# Ranking antibody variants against urease subunit beta

The target is urease subunit beta from *Marinomonas* sp.: MIPGEIQVAEGVIELNVGRKTVKIRVENTGDRPVQIGSHYHFYEVNPALSFDRELTKGFRLNIASGTAVRFEPGQGREVELVEYAGTKTIYGFRGEVMGKLVGAE

The starting antibody Fv, numbered sequentially along each chain: VH: QVQLVQSGAEVKKPGASVKVSCKASGYTFINHLINWMRQAPGQGLEWMGWIYPRNGRTTYADKFQGRVTFTLDTSISTAYMELSRLRSDDTAVYYCARLDLPLVTGQPKESIWGQGTLVTVSS VL: DVVMTQSPLSLPVTLGQPASISCRSSQSIVDSSGYTELHWYLQKPGQSPQLLIYLVSNRASGVPDRFSGSGSGTDFTLKISRVEAEDVGVYYCMQYLNMRYTFGQGTKLEIK

Every structure and outcome here is a computed prediction, untested by experiment.

## Heavy-chain Tyr52 to Ile; light-chain Ser32 to Ile

Heavy-chain Tyr52 rests against target Thr29, Leu49 and Ser50, hydrogen-bonding to Leu49's backbone. Light-chain Ser32 hydrogen-bonds to target Gln75 and Gly76. Will two isoleucines strengthen predicted binding?

No, they weaken it greatly, leaving no reliable pose. Isoleucine's side chain cannot hydrogen-bond, which may matter at either site.

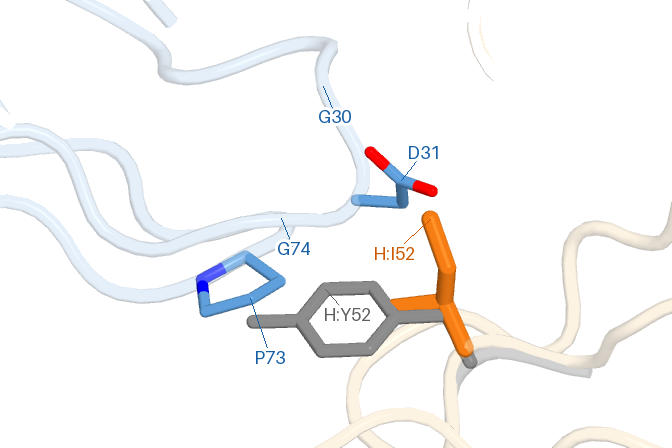
Heavy-chain Tyr52 (old, gray) to Ile (new, orange), overlaid, with target Gly30, Asp31, Pro73 and Gly74 (blue). In every panel, a dashed line is a polar contact in that particular model; the text goes by what most predictions agree on, which may be fewer bonds.

## Heavy-chain Asp100 to Arg, Leu103 to Gln; light-chain Ser33 to Tyr, Met99 to Arg

Heavy-chain Asp100 has no steady contact, while Leu103 covers target Lys23, Ile24, Arg25 and Glu78. Light-chain Ser33 hydrogen-bonds to target Glu78's backbone, and Met99 touches target Glu27, Thr29 and Gly74. Should we expect these substitutions to change binding?

Yes, much for the worse. The model cannot place the antibody confidently, so the cause is unresolved.

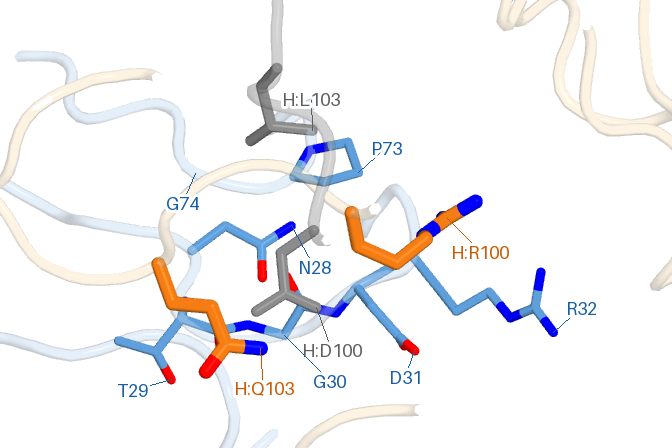
Heavy-chain Leu103 to Gln and Asp100 to Arg, overlaid, with target Asn28 through Arg32.

## Heavy-chain Arg57 to Val, Leu103 to Tyr

Arg57, in CDR-H2, touches target Gly30 and forms a salt bridge with Asp31. Leu103, in CDR-H3, lies across the target strand carrying Arg25. Does this pair tighten or loosen the modelled complex?

It tightens it, and this candidate becomes the working design. Val57 grazes target Thr29, Tyr103 leans on target Arg25, and heavy-chain Val104 reaches target Lys23. Either substitution could be responsible.

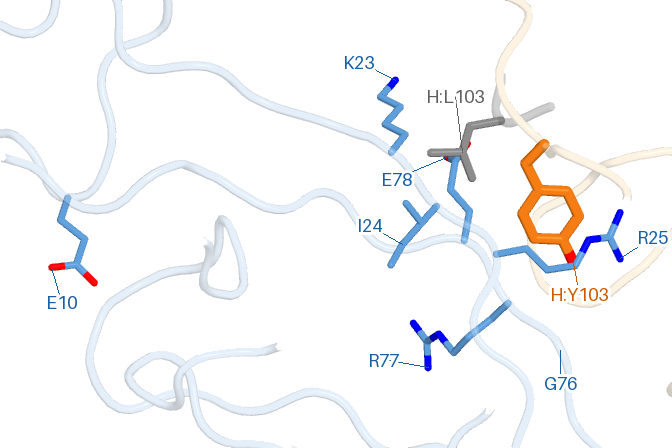
Heavy-chain Leu103 to Tyr, with target Lys23, Ile24, Arg25 and Glu78.

## Heavy-chain Thr28 to Ile, Leu101 to Val, Tyr103 to Ile; light-chain Met99 to Leu

Heavy-chain Thr28 and Leu101 brush target Glu54 and Arg25 respectively, and Tyr103 presses against that arginine. Light-chain Met99 spans target Glu27, Thr29 and Gly74. Will these branched replacements engage the target more strongly in the model?

No, far less strongly. Ile28 meets target Glu54 and Ile103 gains a backbone hydrogen bond to target Lys23, but Leu99 loses target Thr29 and heavy-chain Lys109 loses its salt bridge to target Asp52. These mixed changes identify no single cause.

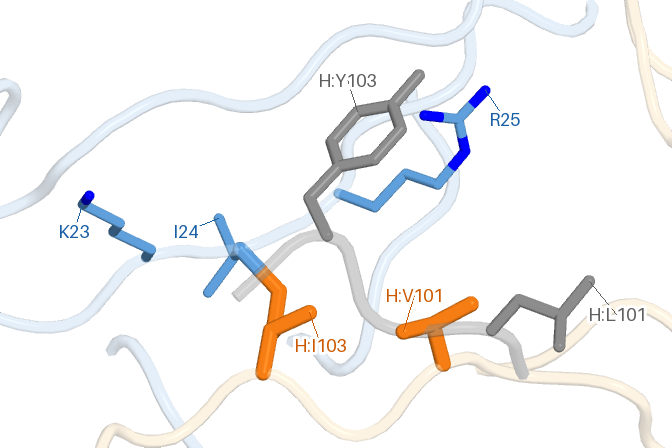
Heavy-chain Tyr103 to Ile and Leu101 to Val, overlaid, with target Lys23, Ile24 and Arg25.

## Light-chain Tyr35 to Arg

Tyr35, in CDR-L1, both hydrogen-bonds to and packs against target Glu78. Should we expect arginine to leave binding intact?

No, predicted binding worsens. Arg35 forms a salt bridge with that glutamate, but the ring's packing disappears, and heavy-chain Tyr52 loses packing against target Leu49. The charge pair probably cannot repay those losses.

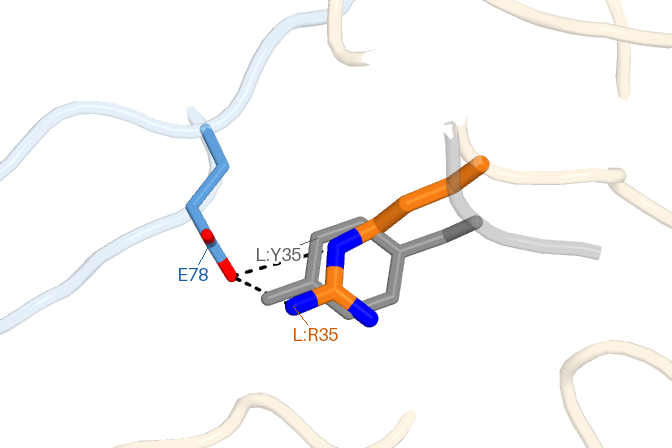
Light-chain Tyr35 to Arg, with target Glu78.

## Heavy-chain Asn55 to Ser

Asn55, in CDR-H2, hydrogen-bonds to target Thr29. Does serine tighten or loosen the computed complex?

It loosens it. Ser55 only skims target Thr29 and Pro47. Contacts also shift elsewhere, but the simplest inference is that serine is too short to keep a useful hydrogen bond.

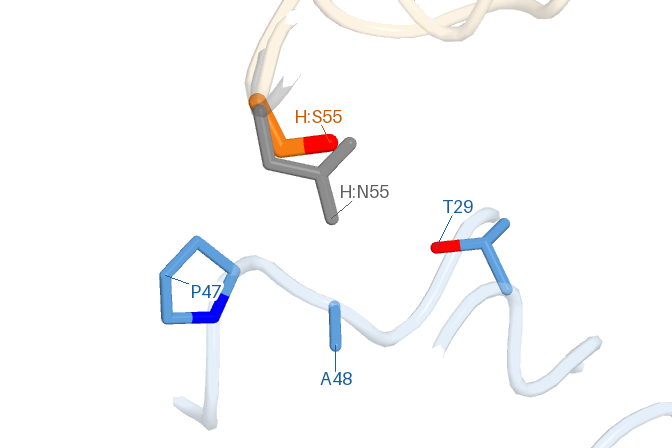
Heavy-chain Asn55 to Ser, with target Thr29, Pro47 and Ala48.

## Light-chain Ser33 to Asp, Tyr96 to Asp

Ser33 hydrogen-bonds to target Glu78's backbone, while Tyr96, in CDR-L3, lies against target Glu27 and hydrogen-bonds to it. Will two aspartates strengthen predicted binding?

No, it is far weaker, with no dependable pose. Placing two negative charges beside two glutamates plausibly causes repulsion.

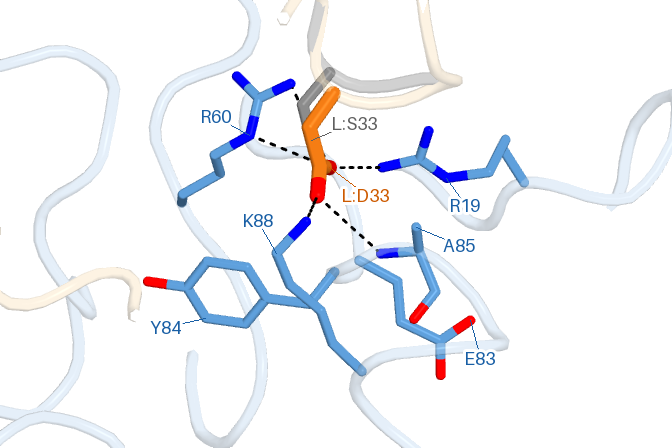
Light-chain Ser33 to Asp, overlaid, with target Arg19, Arg60, Glu83 and Lys88.

## Heavy-chain Gln107 to Arg

Gln107, in CDR-H3, has no steady target partner in the working design. Should we expect arginine to change binding?

Yes, for the worse. Arg107 touches target Leu55 and pairs with Asp52, but heavy-chain Lys109 loses its own bridge to that aspartate. Apparently one salt bridge merely replaces another while packing rearranges elsewhere.

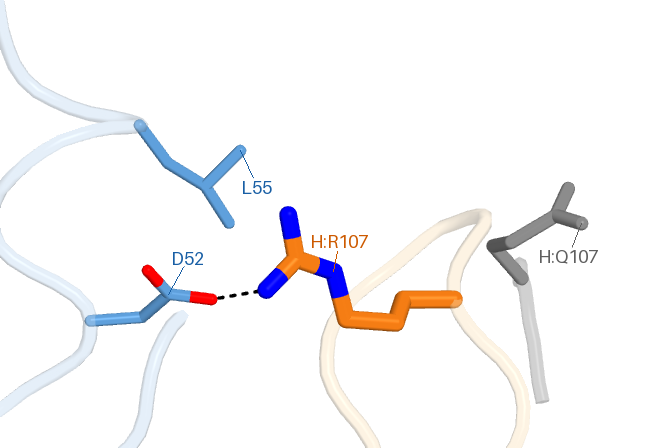
Heavy-chain Gln107 to Arg, with target Asp52 and Leu55.

## Heavy-chain Asn55 to Ser, Val57 to Asn, Tyr103 to Leu; light-chain Glu37 to Leu

Heavy-chain Asn55 hydrogen-bonds to target Thr29, which Val57 hardly reaches. Target Arg25 contacts heavy-chain Tyr103 and forms a salt bridge with light-chain Glu37. Do these substitutions tighten or loosen the modelled complex?

They tighten it, and all four enter the working design. Leu103 and Leu37 both rest against target Arg25. Asn57 now hydrogen-bonds to target Thr29, probably covering for the bond that Ser55 gives up. A substitution that hurts alone can thus belong to a favorable combination.

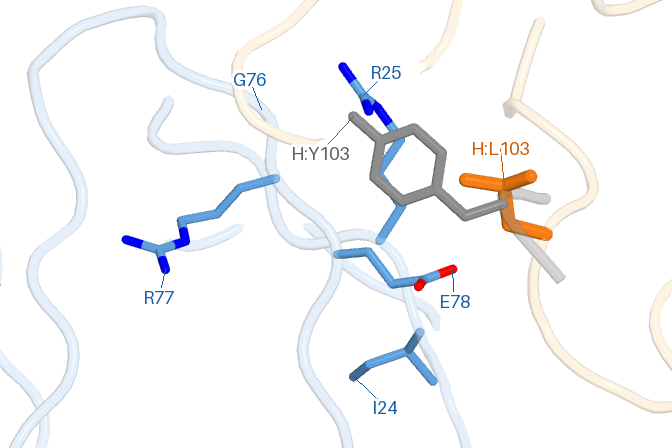
Heavy-chain Tyr103 to Leu, with target Ile24, Arg25 and Glu78.

## Heavy-chain Leu101 to Asp; light-chain Tyr35 to Asn

Heavy-chain Leu101 makes no lasting contact, while light-chain Tyr35 holds target Glu78. Will these small polar replacements engage the target more strongly in the model?

No, far less strongly, and the pose is uncertain. Losing the tyrosine ring may hurt again, though the new CDR-H3 charge could also contribute.

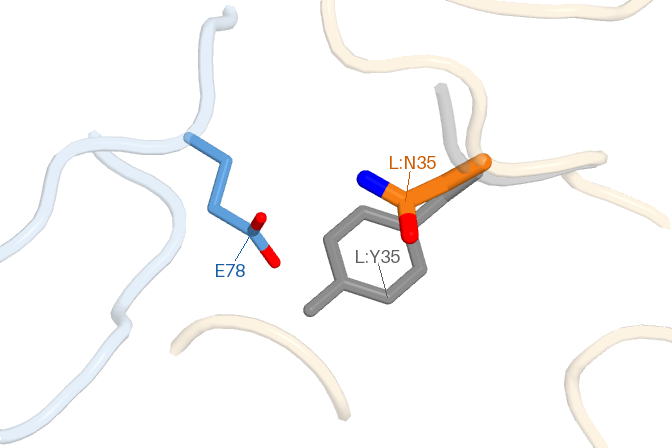
Light-chain Tyr35 to Asn, overlaid, with target Glu78.

## Light-chain Ser32 to Tyr, Asn98 to His

Ser32 hydrogen-bonds to target Gln75, and Asn98 grazes target Gly74. Should we expect two rings to leave binding intact?

No, predicted binding deteriorates sharply. No trustworthy pose emerges, so crowding where the small serine sat is only a possibility.

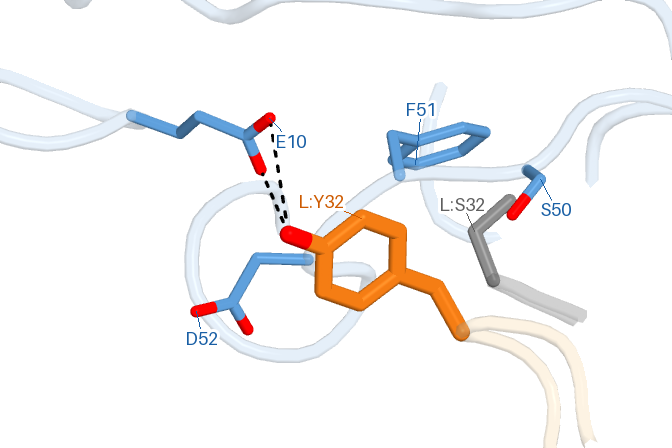
Light-chain Ser32 to Tyr, overlaid, with target Glu10, Ser50, Phe51 and Asp52.

## Heavy-chain Thr28 to Ile

Thr28, in CDR-H1, just brushes Glu54 on a target helix. Does isoleucine alone tighten or loosen the computed complex?

It tightens it and joins the working design. Ile28 settles against that glutamate, probably offering more nonpolar surface to its carbon stem. The earlier combination containing this substitution concealed any such benefit.

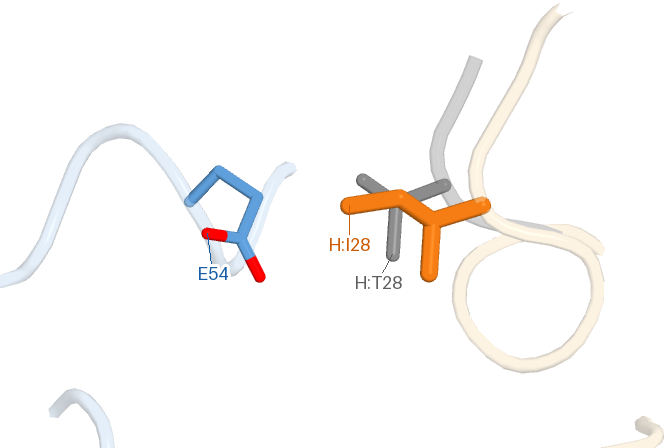
Heavy-chain Thr28 to Ile, with target Glu54.

## Heavy-chain Arg54 to Asp

Arg54, in CDR-H2, lies against target Pro47 and Arg53, bringing two positive charges together. Will reversing its charge strengthen predicted binding?

No, it weakens it. Asp54 keeps the proline contact and forms a salt bridge with target Arg53, while CDR-H3 gains packing. The contacts do not explain the decline.

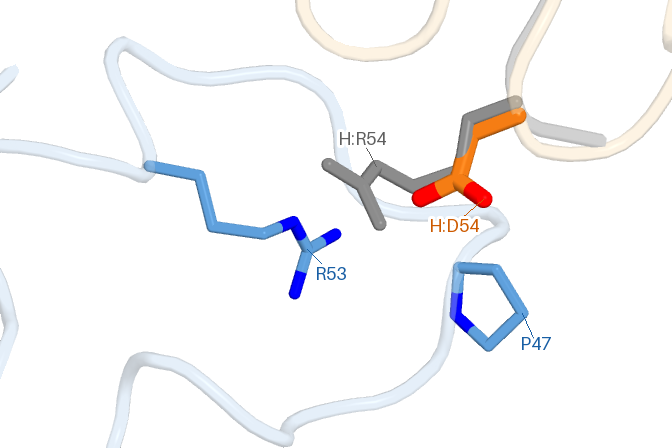
Heavy-chain Arg54 to Asp, with target Pro47 and Arg53.

## Heavy-chain Asn57 to Ile

Asn57 hydrogen-bonds to both the backbone and side chain of target Thr29. Should we expect isoleucine to change binding?

Yes, for the worse. Ile57 touches target Thr29 and Ala48 without hydrogen-bonding, and heavy-chain Asn31 loses its bond to target Glu54. With serine at heavy-chain position 55, the threonine likely depends on Asn57 for a polar partner.

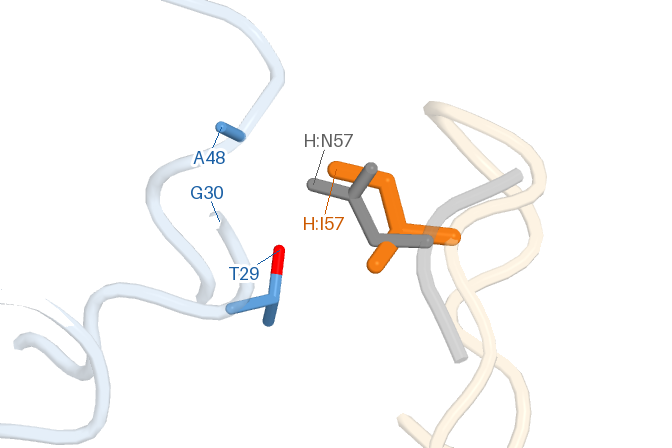
Heavy-chain Asn57 to Ile, with target Thr29, Gly30 and Ala48.

## Heavy-chain Asn57 to Lys; light-chain Ser33 to Asp, Leu37 to Asp, Met99 to Leu

Heavy-chain Asn57 holds target Thr29. Light-chain Ser33 and Leu37 meet target Glu78 and Arg25 respectively, and Met99 spans target Glu27, Thr29 and Gly74. Does this candidate tighten or loosen the modelled complex?

It loosens it greatly. Asp33 and Asp37 form salt bridges with target Arg77 and Arg25, and Leu99 keeps methionine's partners. However, hydrogen bonds to target Gln75, Glu54, the Glu78 backbone and the Thr29 side chain vanish, which may outweigh the new bridges.

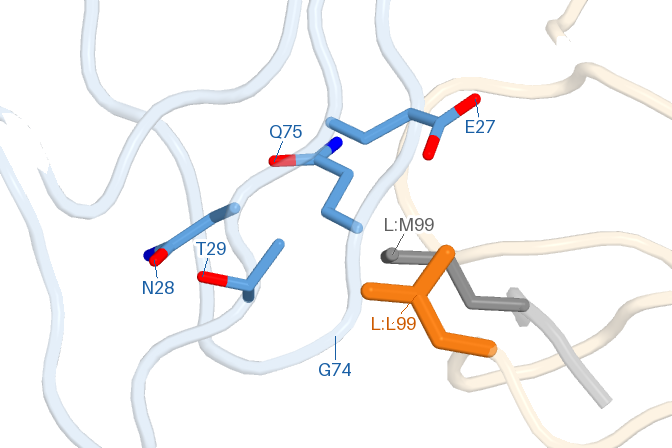
Light-chain Met99 to Leu, with target Glu27, Thr29 and Gly74.

## Heavy-chain Gln107 to His; light-chain Tyr96 to Arg

Heavy-chain Gln107 lacks a steady partner, while light-chain Tyr96 packs and hydrogen-bonds with target Glu27. Will this pair engage the target more strongly in the model?

No, about as strongly, so the working design stays. His107 skims target Asp52. Arg96 forms a salt bridge with target Glu27 but sits near target Arg25, so attraction and repulsion may roughly cancel.

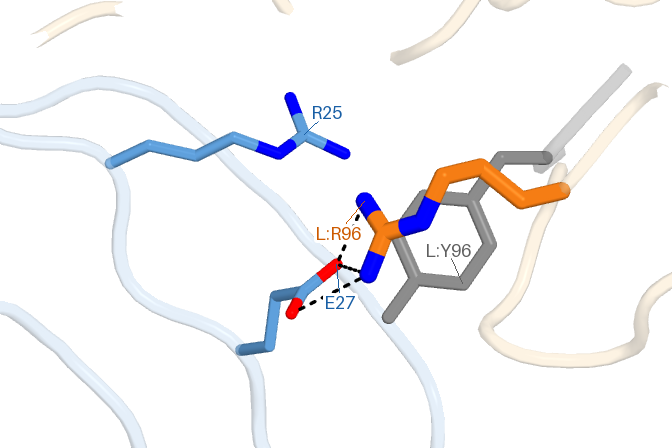
Light-chain Tyr96 to Arg, with target Arg25 and Glu27.

## Heavy-chain Val104 to Tyr; light-chain Asp31 to Gln

Heavy-chain Val104 touches target Leu55, and light-chain Asp31 forms a salt bridge with target Arg25. Should we expect these substitutions to change binding?

Yes, much for the worse. The antibody adopts a different pose, with Tyr104 against target Pro47 and Gln31 hydrogen-bonded to target Thr29. Added bulk, lost charge or both may displace it.

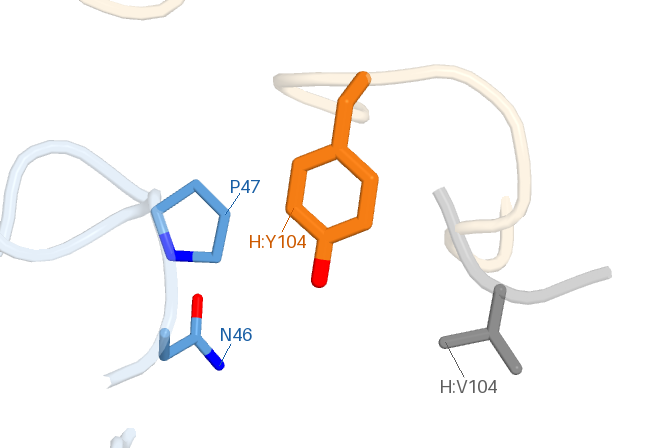
Heavy-chain Val104 to Tyr, overlaid, with target Asn46 and Pro47.

## What does this target want from a binder?

The best design carries heavy-chain Thr28 to Ile, Asn55 to Ser and Arg57 to Asn, plus light-chain Glu37 to Leu. Its interface is confidently predicted, and it ranks far above the start: VH: QVQLVQSGAEVKKPGASVKVSCKASGYIFINHLINWMRQAPGQGLEWMGWIYPRSGNTTYADKFQGRVTFTLDTSISTAYMELSRLRSDDTAVYYCARLDLPLVTGQPKESIWGQGTLVTVSS VL: DVVMTQSPLSLPVTLGQPASISCRSSQSIVDSSGYTLLHWYLQKPGQSPQLLIYLVSNRASGVPDRFSGSGSGTDFTLKISRVEAEDVGVYYCMQYLNMRYTFGQGTKLEIK

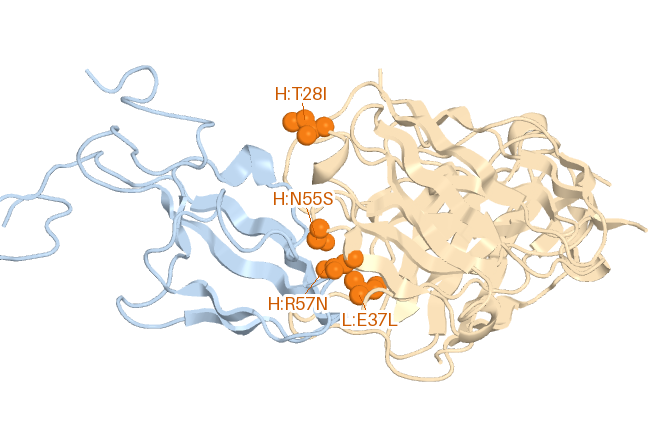
The final complex, with the target pale blue, the antibody pale orange and side chains that differ from the start as orange spheres.

In the heavy chain, the predictions favor a hydrogen-bonding partner for target Thr29, here Asn57, and nonpolar Ile28 against target Glu54. They also favor keeping Arg54 over aspartate, despite the nearby positive charge. Aromatic Tyr52 over target Leu49 and Ser50 and compact Val104 at target Leu55 look worth keeping, though neither is varied alone.

In the light chain, they favor Tyr35 at target Glu78. Evidence from combined substitutions supports small, polar Ser32 and Ser33 along the same target strand. It also supports surrounding target Arg25 with acidic light-chain Asp31 and two leucines, light-chain Leu37 and heavy-chain Leu103. Light-chain Tyr96 and Met99 cover target Glu27, with arginine apparently tolerated in the tyrosine's place.

The predictions discourage placing acids beside the target's glutamates or giving up established hydrogen bonds without replacement. A new salt bridge is no guarantee: every single substitution that creates one here lowers predicted binding.